Substitutions in a nanobody against a DNA ligase BRCT domain

Target, the BRCT domain of Flavobacterium psychrophilum DNA ligase: VVSNKLLGKIFVVSGVFEIYSRDELKKAIEDNGGKVGSSISAKTNYVIAGQNMGPAKLEKANQLKVSIISESDFSALLTS

Starting nanobody, numbered sequentially along the chain: QWQLVESGGGLVQAGGSLRLSCTASGFTISPRNMGWYRQTAGNEREWVAFIFSSGTTFYADSVKGRFTISRDNAKNTVYLQMNSLKPEDTAVYYCAATDGIGFRIGPEDWDYWGQGTPVTVSS

All structures and binding effects described here were predicted by computation, and none was measured.

1. The binder bearing I101H was predicted to engage the target about as tightly as the starting design, which remained the template. In CDR3, I101 had rested against target I69, on a strand, and D73 and L77, on a helix. Histidine kept target D73 and reached A76, giving up the hydrophobic contacts with I69 and L77 at no evident cost.

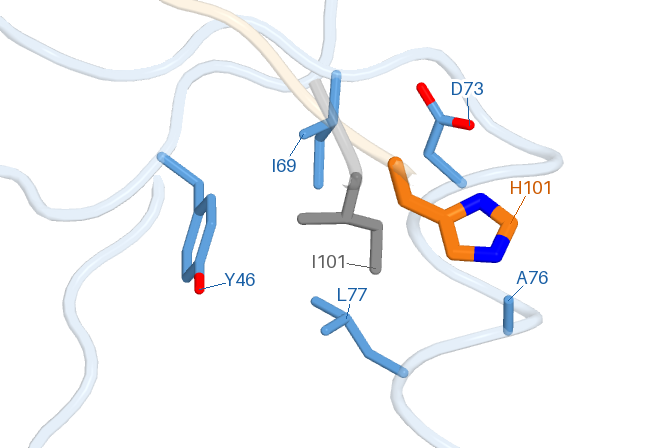
I101H beside target Y46, I69, D73, A76 and L77, with the old side chain in gray, the new one in orange and target residues in blue. Here and below, any dashes link polar atoms that lie close in one sampled model; the text goes by what most predictions agree on, which may be fewer bonds.

2. Swapped into the template, I101N did not appreciably alter predicted binding and was not kept. The polar asparagine only grazed target I69 and D73 and no longer reached L77. This suggested that the isoleucine's packing contributed little.

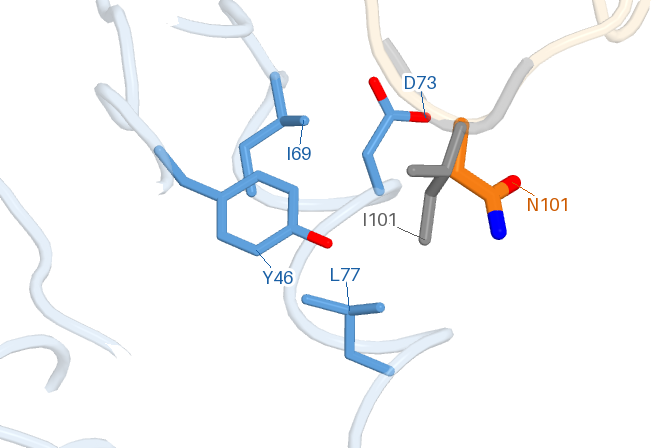
I101N with target Y46, I69, D73 and L77.

3. Modeling suggested that, upon I101P, the binder retained its affinity, and the template stayed as it was. Of the isoleucine's target partners, proline kept only D73. Proline restricts the backbone and has no amide hydrogen, and this point in CDR3 apparently tolerated both features.

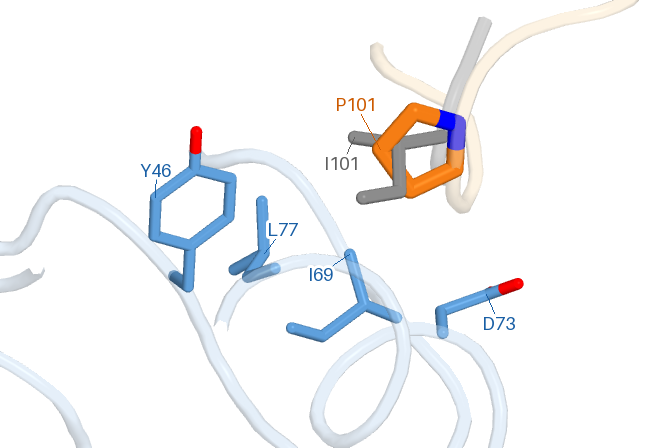
I101P near target Y46, I69, D73 and L77.

4. The prediction was that, should I101L and E108G be made, recognition of the target would continue essentially unaltered. Leucine lay against target D73 and L77 but missed I69. Farther along CDR3, E108 had only brushed target K65, and glycine made no lasting contact, so that pairing of opposite charges probably mattered little. Neither substitution was kept.

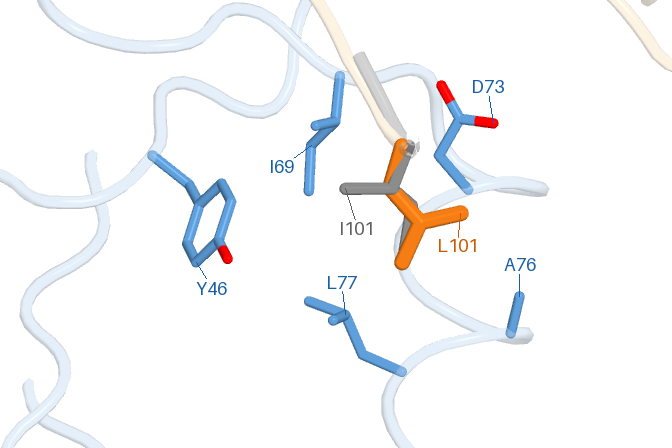
I101L with target Y46, I69, D73, A76 and L77.

5. With G102A and R104S, both in CDR3, the binder ranked below the template in predicted binding and was set aside. G102 had lightly touched target S67, I68, I69 and D73. R104 had lain along target K65, V66 and S67 and hydrogen-bonded to the K65 backbone. The variant could not be placed reliably on the target. Serine may have been too short to replace arginine, but its effect could not be separated from the alanine's.

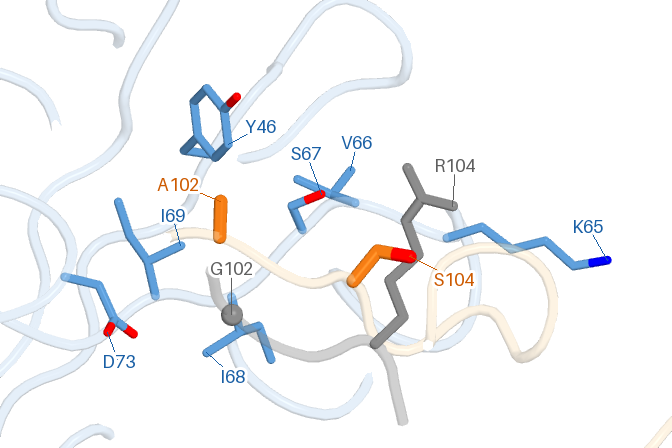
R104S and G102A with target Y46, K65 through I69, and D73.

6. What I101N and F103P did, basically, was reduce predicted binding, so the template stood. No dependable pose emerged. In the template, I101 met target I69, D73 and L77, while F103, also in CDR3, packed against target I68 and shared a backbone hydrogen bond with it. Since I101N alone had been neutral, F103P was the likely cause. Proline removes the aromatic ring, cannot donate a backbone hydrogen bond and generally pairs poorly with a strand.

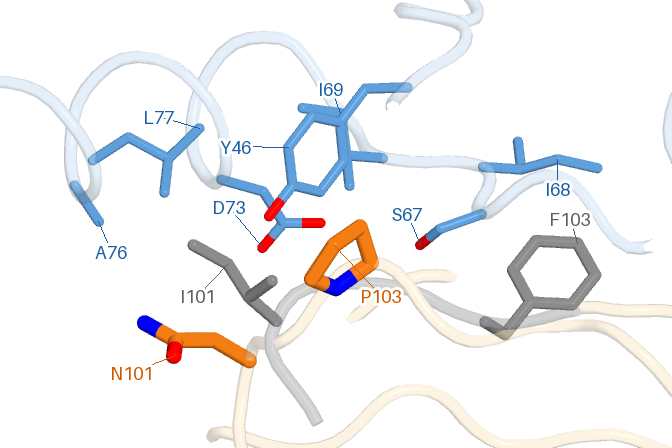
F103P and I101N, with the variant overlaid on the template's pose, near target S67, I68, I69, D73 and L77.

7. The binder bearing D99N and E108G was expected to engage the target about as tightly as the template, and was not carried forward. Neither aspartate nor asparagine at binder position 99 made a stable contact, and G108 again lost only a glancing touch on target K65. These two negative charges in CDR3 appeared dispensable.

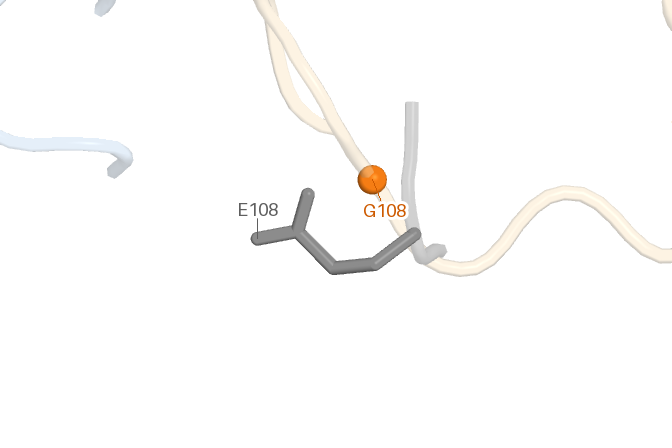
E108G, with the old binder overlaid on the new pose and no target residue near enough to draw.

8. Introduced into the template, F52H and I101L impaired predicted binding and were dropped. F52, in CDR2, had covered target I68, I69 and S70, and I101 had shared the contact with I69. The variant's placement was too uncertain to show new contacts. I101L had been tolerated alongside E108G in step 4, which pointed toward F52H. A smaller, more polar ring plausibly suited this largely hydrophobic patch less well.

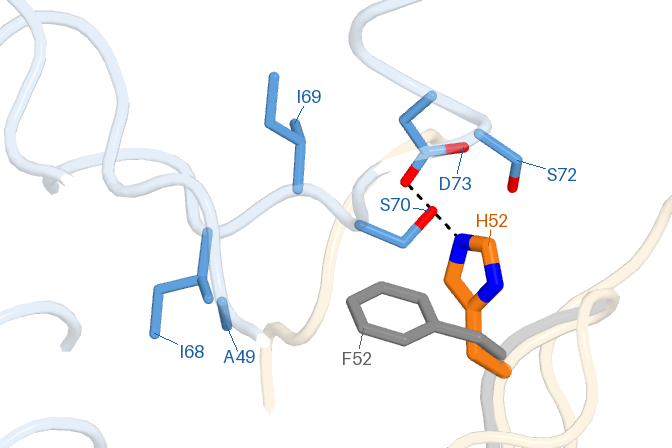
F52H with target A49, I68, I69, S70, S72 and D73.

9. Modeling suggested that, upon I101K, the binder kept roughly the same affinity, and the template was unchanged. Lysine exchanged the isoleucine's contacts with target I69, D73 and L77 for packing against A76. Although the acidic target D73 was nearby, no salt bridge appeared.

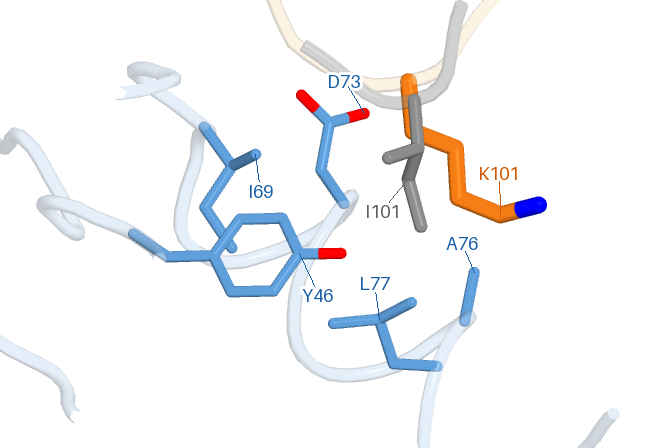
I101K beside target Y46, I69, D73, A76 and L77.

10. Should N33T and G102S be made, the model indicated, recognition would improve greatly, and this variant became the template. In CDR1, N33 had skimmed target D73, whereas T33 had no persistent contact. Where G102 had only grazed the surface, S102 settled against target Y46 and I69. Elsewhere, binder F50 gained packing with target L58 and I68, binder K64 reached target P55, and binder F52 lost target I69. Serine may have filled a small gap while the interface reseated, but neither substitution was tested alone, so the credit belonged to the pair.

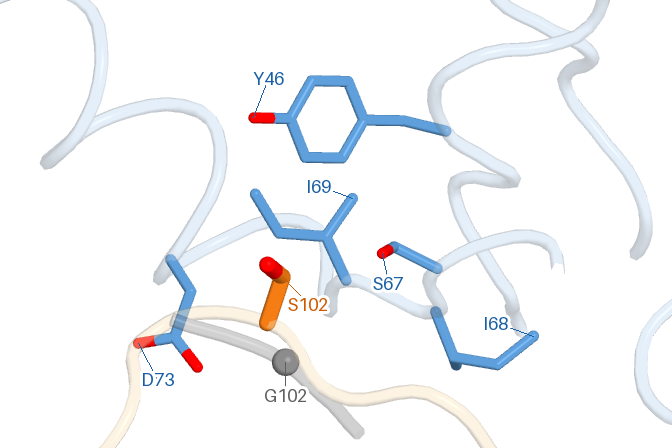
G102S with target Y46, S67, I68, I69 and D73.

11. With F58A and I101F, the binder ranked far below the new template in predicted binding and was discarded. Binder F58, in CDR2, had spread across target A49, G50, M53 and L58, of which alanine reached only L58. At binder position 101, isoleucine had by now packed only against target D73, and phenylalanine added Y46, I69 and L77. Binder F52 also regained target I69. Losing the broad nonpolar face of F58 seemed the likelier explanation, although a cost from the bulky F101 could not be excluded.

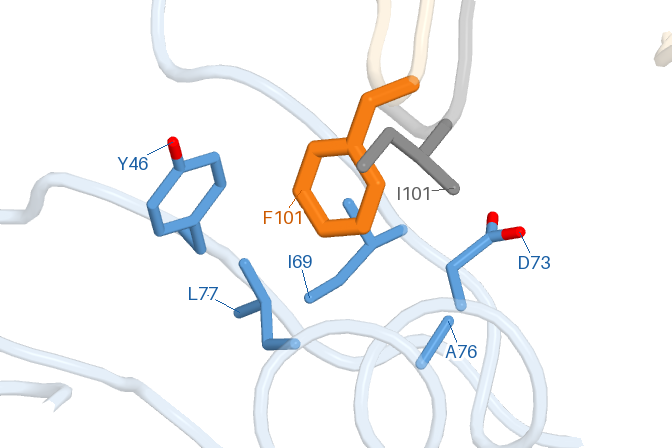
I101F among target Y46, I69, D73, A76 and L77.

12. What T98P did, in essence, was boost predicted binding, and it joined N33T and G102S in the template. Neither threonine nor proline at this site near the start of CDR3 held a contact with the target, so the contacts did not explain the gain. Proline may have stiffened the loop in a shape suited to binding.

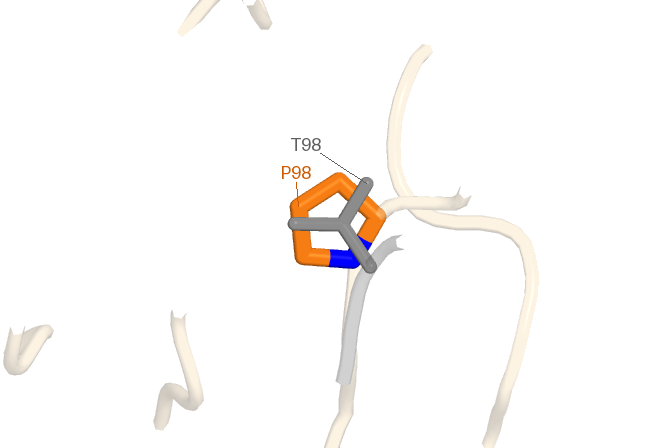
T98P, with no target residue close enough to be shown.

13. The binder bearing I101M and G106L was predicted to engage the target far less tightly than the template, and was not kept. I101 had touched target D73 and L77, while methionine held only D73. G106, also in CDR3, had sat just within reach of target N62, whereas leucine leaned on K65. Binder S102 lost its packing with target I69. Given the earlier tolerance at position 101, replacing the flexible glycine may have distorted the loop, though this was not isolated.

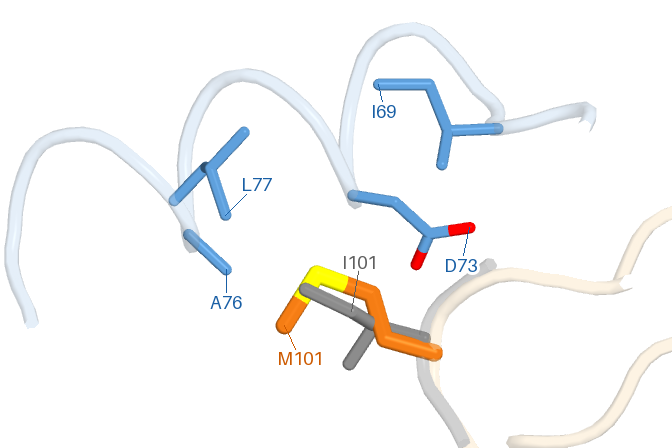
I101M with target I69, D73, A76 and L77.

14. Swapped into the template, the CDR2 substitutions F52V and Y59E severely impaired modeled binding and were rejected. F52 had rested on target A49, I68 and S70, and Y59 had made marginal contact with target P55 and L58. The variant had no trustworthy pose. Valine may have been too short to span the ring's patch, and glutamate may have put a charge beside nonpolar residues.

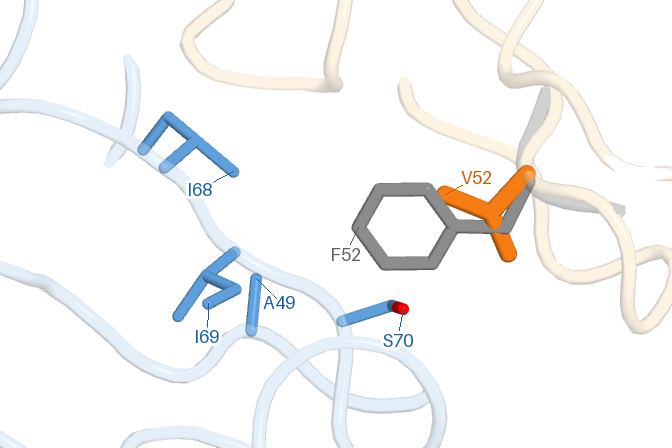
F52V, with the variant superimposed on the template's pose, beside target A49, I68, I69 and S70.

15. Modeling suggested that, upon F52I and R104N, the binder lost a great deal of affinity, so the template was retained. There, F52 met target A49, I68 and S70, and R104 lay against target K65 and S67. The variant's position could not be established with confidence. Isoleucine preserved hydrophobicity without the flat ring, and asparagine lacked arginine's reach and charge. Either or both could have caused the loss.

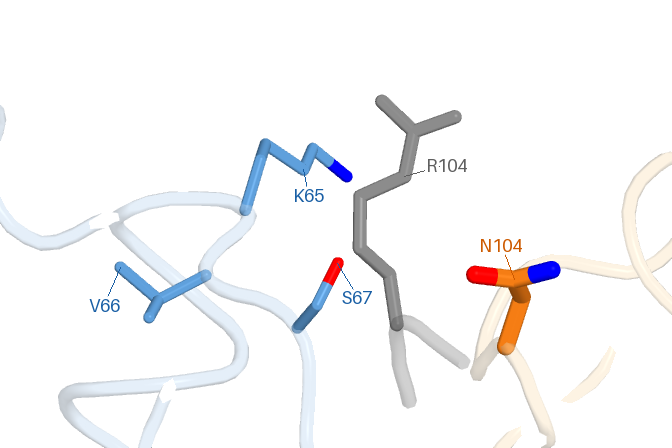
R104N, with the variant placed on the template's pose, near target K65, V66 and S67.

16. Were R104T and I105F made, recognition was expected to deteriorate sharply, and the pair was not adopted. Where R104 had packed against target K65 and S67, threonine only brushed K65, V66 and S67. Next along CDR3, F105 kept the isoleucine's target partners, L58, N62 and I68, but binder S102 came away from target I69. Lost arginine packing, a larger ring displacing the loop, or both could account for the result.

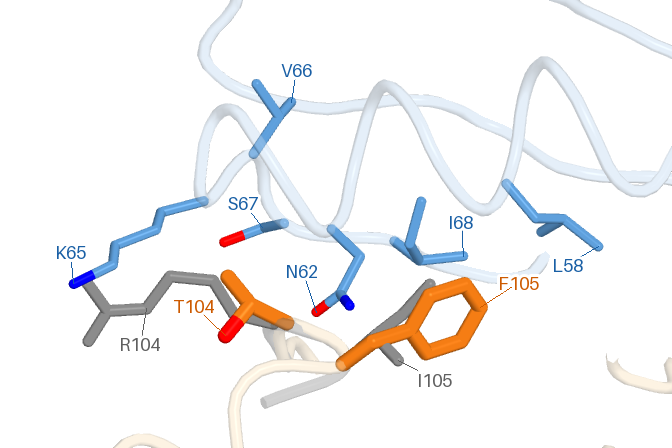
I105F and R104T with target L58, N62 and K65 through I68.

The best design carried N33T, T98P and G102S, and was predicted to bind far better than the starting nanobody, with a confidently modeled interface: QWQLVESGGGLVQAGGSLRLSCTASGFTISPRTMGWYRQTAGNEREWVAFIFSSGTTFYADSVKGRFTISRDNAKNTVYLQMNSLKPEDTAVYYCAAPDGISFRIGPEDWDYWGQGTPVTVSS

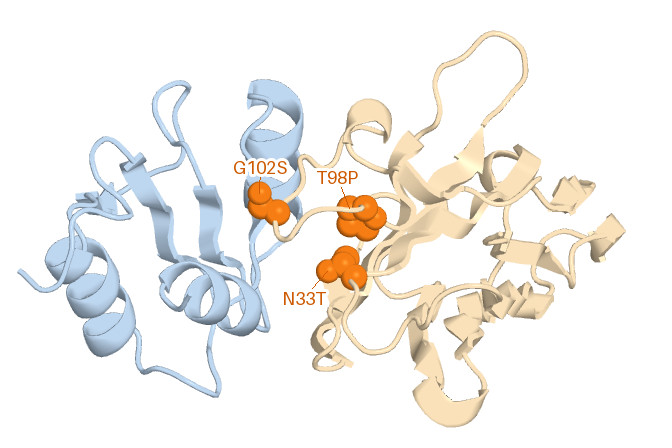
The whole final complex, with the target in pale blue, the binder in pale orange and the side chains changed by N33T, T98P and G102S as orange spheres.

Overall, the predictions favored a binder that covered target L58, I68 and their neighbors with hydrophobic side chains and paired with the I68 backbone. In CDR3, F103 supplied that backbone hydrogen bond, and I105 met target L58, N62 and I68. The binder's aromatic W47, F50, F52 and F58 together covered target A49, G50, L58, I68 and S70, while binder T56 and D61 touched target Q51 and P55, respectively. The predicted gains came from a small serine at binder position 102, against target Y46 and I69, introduced together with T33, and from a proline at 98 that had no lasting contact with the target.

The predictions also favored keeping phenylalanine at binder positions 52 and 58, the long arginine at 104, isoleucine at 105 and glycine at 106, and avoiding proline at 103. Every variant altered at these sites fared worse, although each carried a second substitution, so the individual preferences remained inferences. Position 101 accepted polar, charged and nonpolar side chains without benefit, and removing the charges at 99 and 108 made little predicted difference.